The target was a bacterial thioredoxin, from a family of small proteins that catalyse thiol-disulfide exchange. The site covered a helical face, the edge of a sheet and neighbouring loops, and the binder was a 112-residue nanobody.

Target sequence: MSFITTYCSHCFTRNRLPVTHIDTSAKCGRCKALLFSQTPCLGKADNFDTLINSDIPVVVDFWASWCGPCQQFAPVFHEVAHELEPRMRFVKVDTEQQSTIAARYAIRSIPTLMVFKQGKLVNQINGSLPKSMFKQWLEQFMDV

Starting nanobody: EVQLVESGGGLVQAGGSLRLSCVASGITISGNYLAWYRQPPGNERDWVATIYGGSTYYADSVKGRFTVSRDNAKNTLYLQMNSLEPEDTATYYCWDLDNRIWGQGTLVTVSS

Structure prediction before any mutation:
């Protein structure tokens, strides 16, 4: 039986579960909340490594409040999170509040979208995408 | 239990003003990242304004005409809309990033 490890949307505790139990009803073993909230998690210095160190692919939206294009994209990112989780995990990082994370990944323009698997950066886009193209781009990283 | 409820929409003539309210319940909005979006009929949802950390930010199309503000005592987000144009016609939504919730929307119609 294949297992995967990923974070809990509520308490961020790492959970190990069979691939056959990855659905929207799964519960966290520690806090008993839904493991997958189908909403983006806020990436911060104290949880970011846990969030990206997931066997389920993680897309990160690097943004800032002053960035008009970031603001325009935010609802698309949230809508797609609701539609695709748990096949992807969704994280937002406020680059103004998380300067150490932004520096580590050399974020020089926003929005920037990065996809991680098991803590490794596997792809990125500098900019944003319309909803349908964003979903198409993400499909190449998802398991069926 | 947790909700954002918009109000204050309606029909107004071009050049007029409206104030929209977004009342939060089940959560405290003080300090939160709060924003207004609007969806014109048959179109995508567009960003309008954001308030966060004592700072405000506006889409270019509304700068100088719209003002976003927050009253923490009333747990309410406001959008003051002045010098309204027909292009401002839309359903207006409030959004709380920290709690990841949308309001239900309030319709604003600006007639020429």
């Amino acid at each position: 039986m294949s297992f995967i490890t990923t974070y809990c949307s509520h308490c961020f505790t790492r959970n190990r579960l069979p691939v056959t139990h990855i659905d929207t009803s799964a519960k966290c073993g520690r806090c008993k909340a839904l493991l997958f909230s189908q909403t983006p998690c806020l990436g911060k210095a104290d949880n970011f490594d846990t969030l990206i160190n997931s066997d389920i692919p993680v897309v990160v939206d690097f943004w800032a409040s002053w960035c008009g294009p970031c603001q325009q994209f935010a609802p698309v990112f949230h809508e797609v999170a609701h539609e695709l989780e748990p096949r992807m995990r969704f994280v937002k990082v406020d680059t103004e509040q998380q300067s150490t994370i932004a520096a580590r990944y050399a974020i020089r323009s926003i929005p920037t979208l990065m996809v991680f698997k098991q803590g490794k950066l596997v792809n990125q886009i500098n900019g944003s995408l319309p909803k349908s193209m964003f979903k198409q781009w993400l499909e190449q990283f998802m398991d069926v | 239990e947790v909700q954002l409820v918009e109000s204050g929409g309606g029909l107004v003539q071009a050049g007029g003003s409206l104030r929209l309210s977004c009342v939060a319940s089940g959560i405290t909005i003080s300090g939160n990242y709060l924003a207004w979006y609007r969806q014109p009929p048959g179109n995508e949802r567009d960003w309008v304004a954001t308030i966060y950390g004592g700072s405000t930010y506006y889409a270019d199309s509304v700068k100088g005409r719209f003002t976003v503000s927050r009253d923490n005592a009333k747990n309410t987000l406001y959008l003051q809309m002045n010098s309204l144009e027909p292009e401002d016609t839309a359903t207006y939504y409030c959004w709380d990033l920290d709690n990841r919730i949308w309001g239900q929307g309030t319709l604003v119609t600006v007639s020429s």

Numbering runs sequentially along each chain and follows no antibody scheme. All structures and outcomes here were computed by a structure prediction model, so real binding may differ.

On the target, Gly68, Gln71, Gln72, Ala74, Pro75 and His78 lay in helices, Trp63 in a strand, and Thr39, Ser65, Trp66 and Gln97 in loops. The starting nanobody met them with all three CDRs and with framework residues Tyr37, Arg45, Asp46, Trp47 and Trp102. Each round tested one nanobody replacement against the current lead, initially the starting design.

## Round 1: p.Trp95Gln

With p.Trp95Gln in CDR3, the design ranked worse. The tryptophan had rested against the target's Ala74 and His78, whereas the glutamine variant could not be placed reliably. A flexible, polar amide probably could not replace the broad indole surface on this helix.

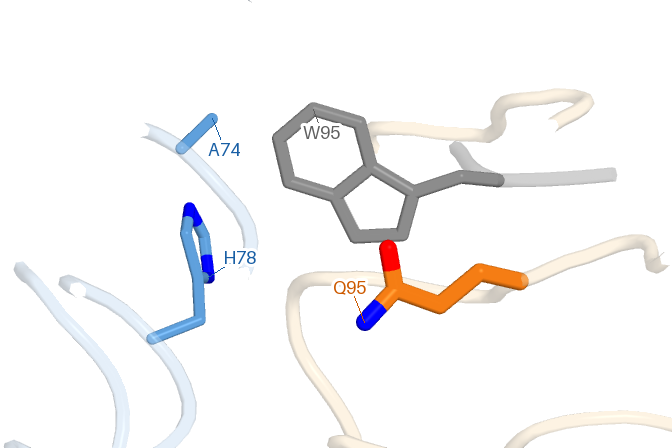
Close-up of p.Trp95Gln with target Ala74 and His78, showing the old side chain in gray, the new one in orange and target residues in blue. Only one of the repeated predictions is pictured each time, with dashes for its possible hydrogen bonds; the text goes by what most predictions agree on, which may be fewer bonds.

## Round 2: p.Arg100Gly

The CDR3 replacement p.Arg100Gly was predicted to be beneficial, and the variant became the current lead. Arginine had lain against the target's Thr39 and Pro40, hydrogen bonding to the former and to the backbone of the latter. Glycine made no lasting contact, so the contacts alone did not explain the gain. Removing a long, charged side chain may have let the loop settle more comfortably.

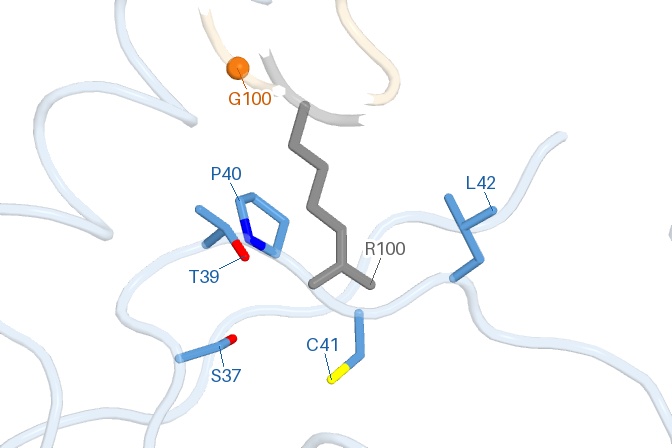
Close-up of p.Arg100Gly with target Ser37, Thr39, Pro40, Cys41 and Leu42.

## Round 3: p.Ser55Gly

After p.Ser55Gly in CDR2, the modelled interface improved, and this replacement was carried forward too. Neither serine nor glycine consistently touched the target, so any effect was presumably indirect. Glycine allows backbone angles that other residues find costly, which may have suited this turn.

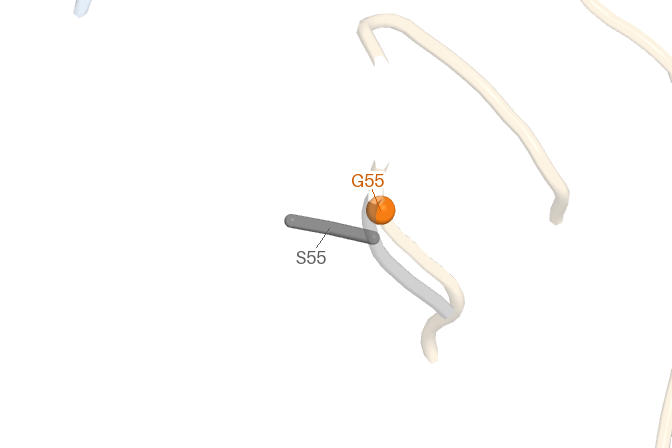
Close-up of p.Ser55Gly, with no target residue near enough to be drawn.

## Round 4: p.Leu97Arg

The variant carrying p.Leu97Arg in CDR3 was predicted to bind far more weakly. Leucine, which had touched the target's Trp63 and Lys92 in the starting design, lay against His78 in the current lead. With arginine, no trustworthy binding arrangement emerged. A long, positive side chain may have been hard to accommodate near the target's Lys92.

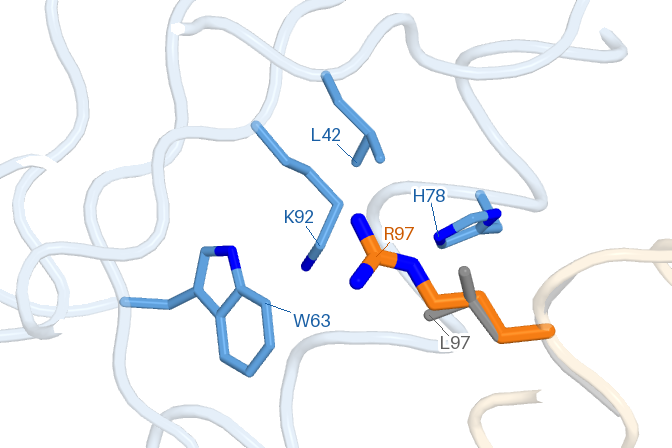
Close-up of p.Leu97Arg laid onto the earlier design's pose, with target Leu42, Trp63, His78 and Lys92.

## Round 5: p.Tyr52Met

With p.Tyr52Met in CDR2, the modelled interface deteriorated sharply. Tyrosine, initially hydrogen bonded to the target's Gln97, sat against Trp63 in the current lead. Methionine kept that contact and also reached Ser65, so no lost contact accounted for the drop. A rigid aromatic ring may have complemented the target's tryptophan better than a flexible chain did.

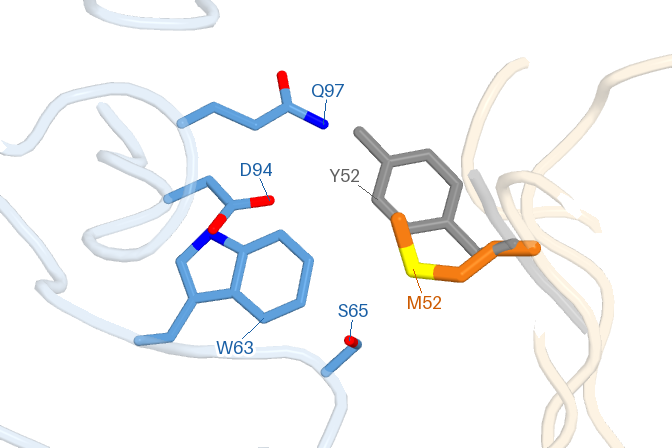
Close-up of p.Tyr52Met with target Trp63, Ser65, Asp94 and Gln97.

## Round 6: p.Tyr33Arg

In CDR1, p.Tyr33Arg ranked far worse. Tyrosine had both leaned on the target's Trp63 and hydrogen bonded to Gln71. Arginine still reached Trp63 but lost the bond, and the nanobody's Thr50 no longer nestled against Gln71. Although arginine is a capable hydrogen bond donor, its length and charge apparently fitted this spot poorly.

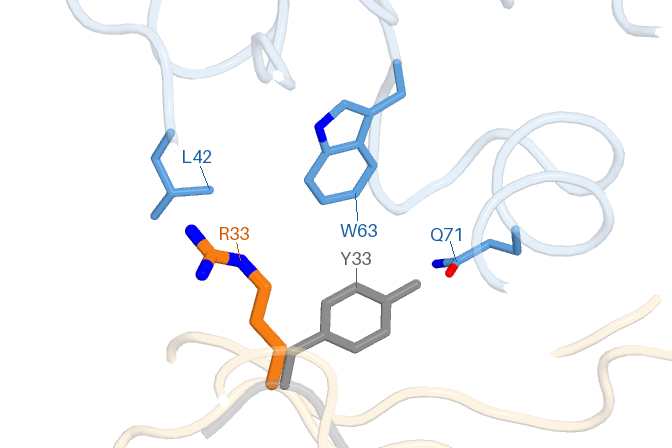
Close-up of p.Tyr33Arg with target Leu42, Trp63 and Gln71.

## Round 7: p.Leu97His

The replacement p.Leu97His was predicted to be neutral and was not kept. Histidine touched the target's Lys92 where leucine had touched His78, and the hydrogen bond from the nanobody's Asp46 to the target's Gln72 disappeared. The position thus seemed to tolerate a compact, mostly uncharged ring and not to depend on leucine's hydrophobic contact.

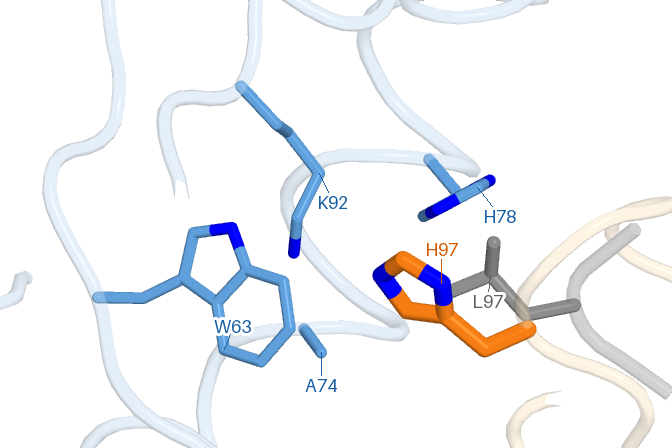
Close-up of p.Leu97His with target Trp63, Ala74, His78 and Lys92.

## Round 8: p.Thr50Ser

Weaker binding was predicted for p.Thr50Ser in CDR2. Threonine had hydrogen bonded to the target's Gln71 and fitted snugly against it, while serine only grazed that residue. Both carry a hydroxyl, so threonine's extra methyl group probably filled space and held the hydroxyl in a useful orientation.

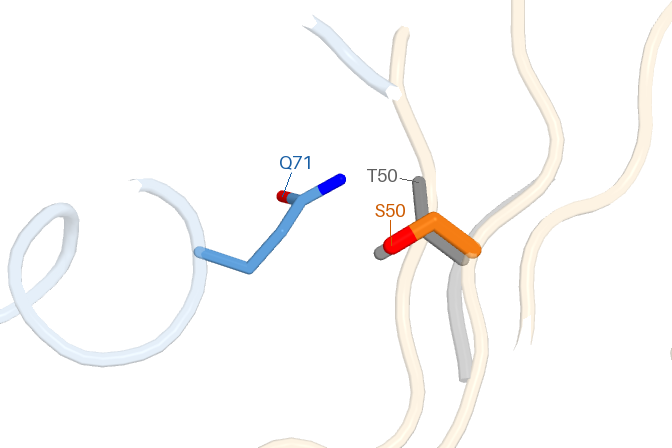
Close-up of p.Thr50Ser with target Gln71.

## Round 9: p.Trp95Val

The replacement p.Trp95Val was predicted to be strongly deleterious. In the current lead, tryptophan covered the target's Ala74, Pro75 and His78, but the valine variant found no dependable position on the target. Taken with the glutamine result, this suggested that the patch needed a large, flat side chain and that hydrophobicity alone was insufficient.

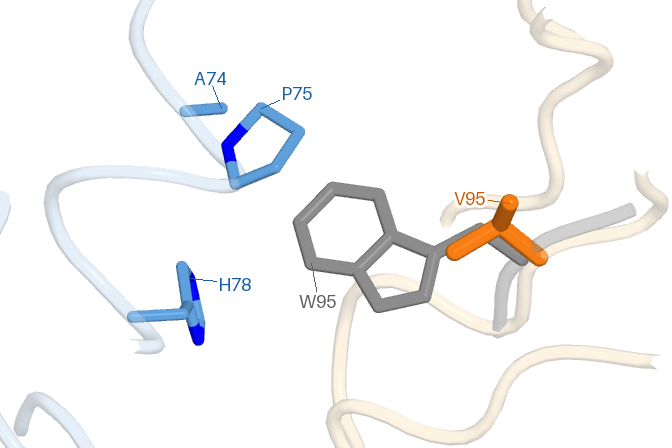
Close-up of p.Trp95Val laid onto the earlier design's pose, with target Ala74, Pro75 and His78.

## Round 10: p.Tyr57Leu

The design with p.Tyr57Leu in CDR2 ranked far worse. Tyrosine had lain along the target's Ser65 and Trp66, and with leucine the arrangement of the complex became uncertain. Branched, aliphatic leucine probably lacked the reach and flat face needed against this loop, though the roles of the ring and the hydroxyl were not separated.

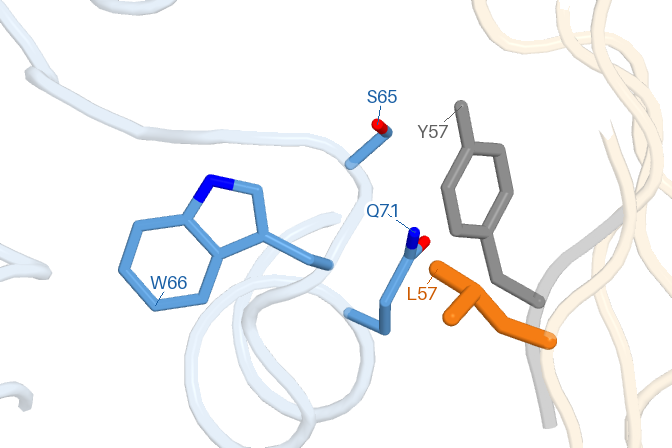
Close-up of p.Tyr57Leu with target Ser65, Trp66 and Gln71.

## Round 11: p.Tyr33Phe

With p.Tyr33Phe, the nanobody was predicted to bind more weakly. Phenylalanine preserved the ring's contact with the target's Trp63 but could not hydrogen bond to Gln71. Because the two side chains differ only by a hydroxyl, this was fairly direct evidence that the bond contributed in the model.

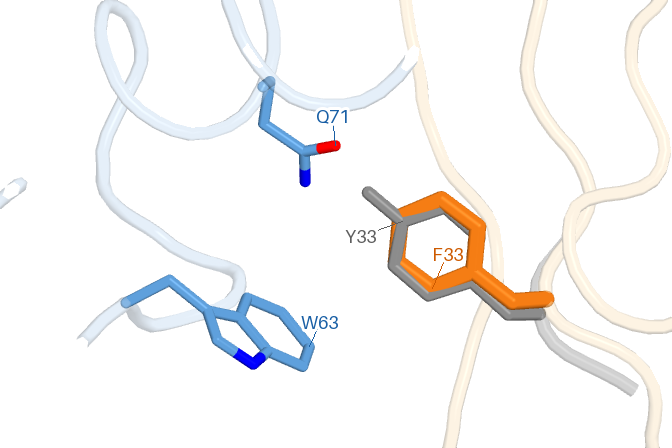
Close-up of p.Tyr33Phe with target Trp63 and Gln71.

## Round 12: p.Tyr52Val

The modelled interface deteriorated with p.Tyr52Val. Valine gave up tyrosine's contact with the target's Trp63 and only brushed Ser65. Elsewhere, the nanobody's Leu97 gained a contact with the target's Lys92, and its Thr50 lost its close fit against Gln71. Both substitutes at position 52 pointed to a preference for tyrosine, although the contacts did not explain why valine cost less than methionine.

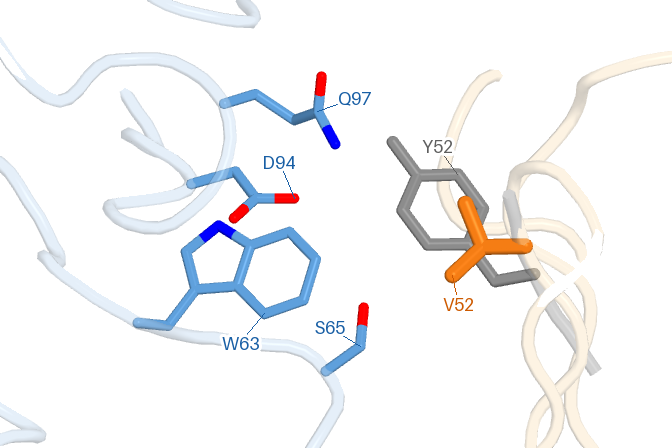
Close-up of p.Tyr52Val with target Trp63, Ser65, Asp94 and Gln97.

## Round 13: p.Thr50Phe

Far weaker binding was predicted for p.Thr50Phe. Threonine had been fitted and hydrogen bonded to the target's Gln71, and the phenylalanine variant could not be docked with confidence. The ring offered no hydroxyl and was probably too bulky. Given the serine result, this position appeared sensitive to size in both directions.

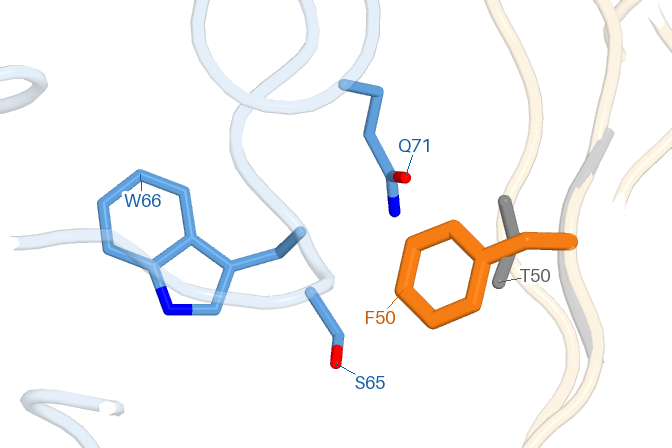
Close-up of p.Thr50Phe laid onto the earlier design's pose, with target Ser65, Trp66 and Gln71.

## Round 14: p.Leu97Gly

The variant with p.Leu97Gly ranked far better and became the current lead. In place of leucine's side-chain contact with the target's His78, glycine formed a backbone hydrogen bond to that residue. Removing the side chain plausibly let the main chain approach, an option that arginine and histidine would not have offered. The bond from the nanobody's Asp46 to the target's Gln72 was lost again, suggesting it was dispensable.

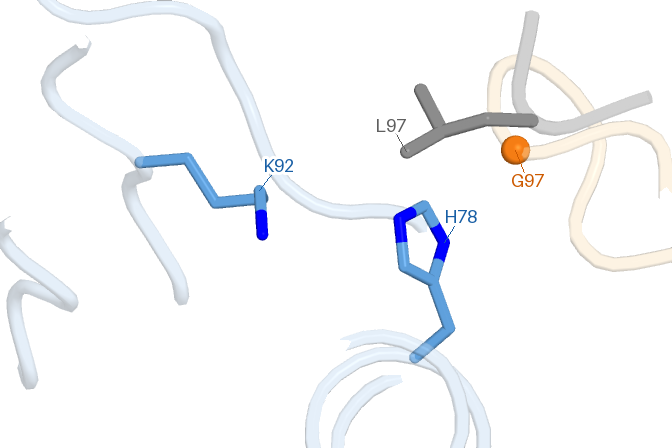
Close-up of p.Leu97Gly with target His78 and Lys92.

## Round 15: p.Tyr33His

The ranking was essentially unchanged by p.Tyr33His, and the current lead stayed in place. Like tyrosine, histidine touched the target's Trp63 and hydrogen bonded to Gln71, although a bond that the nanobody's Tyr52 made to the target's Asp94 in the current lead was lost. Alongside arginine and phenylalanine, this implied that position 33 needed an aromatic ring bearing a suitable polar group.

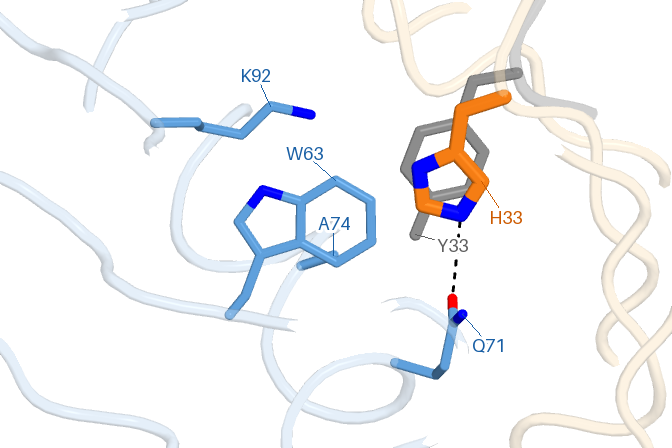
Close-up of p.Tyr33His with target Trp63, Gln71, Ala74 and Lys92.

## The final design

The best design overall carried p.Ser55Gly + p.Leu97Gly + p.Arg100Gly. It ranked far better than the starting nanobody, and its interface was predicted with confidence.

Final nanobody: EVQLVESGGGLVQAGGSLRLSCVASGITISGNYLAWYRQPPGNERDWVATIYGGGTYYADSVKGRFTVSRDNAKNTLYLQMNSLEPEDTATYYCWDGDNGIWGQGTLVTVSS

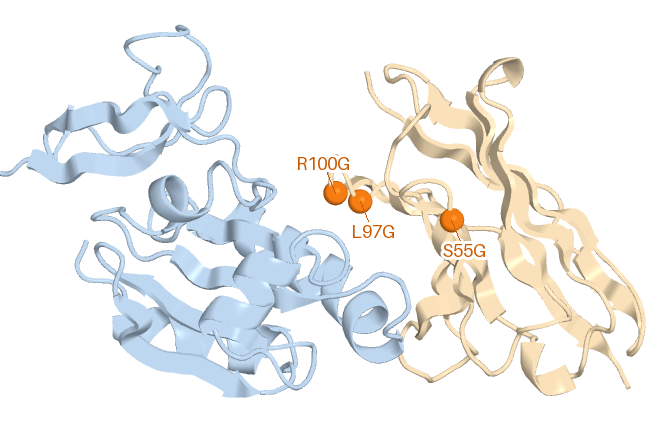
The whole final complex, with the target in pale blue, the nanobody in pale orange and the side chains that differ from the start as orange spheres.

## What this target wants from a binder

The predictions favored aromatic side chains around a polar centre at the target's Gln71. That glutamine was best served by threonine at nanobody position 50 and by tyrosine or histidine at 33, whose ring also met the target's Trp63. Tyrosine was preferred at 52, against the target's Trp63 and Asp94, and at 57, against Ser65 and Trp66. Tryptophan at 95 covered the helical patch of Ala74, Pro75 and His78.

The framework also carried part of the interface, though it was never varied. The nanobody's Tyr37 bonded to the backbone of the target's Gln71, its Arg45 and Trp47 bonded through their backbones to Gln72, and its Tyr37 and Trp102 rested on Pro75.

Glycine was favored at nanobody position 97, where the backbone could bond to the target's His78, and at 55 and 100, where the benefit seemed indirect. The predictions argued against non-aromatic substitutes at 52, 57 and 95, arginine at 33 or 97, removing the polar group at 33, and either shrinking or greatly enlarging Thr50.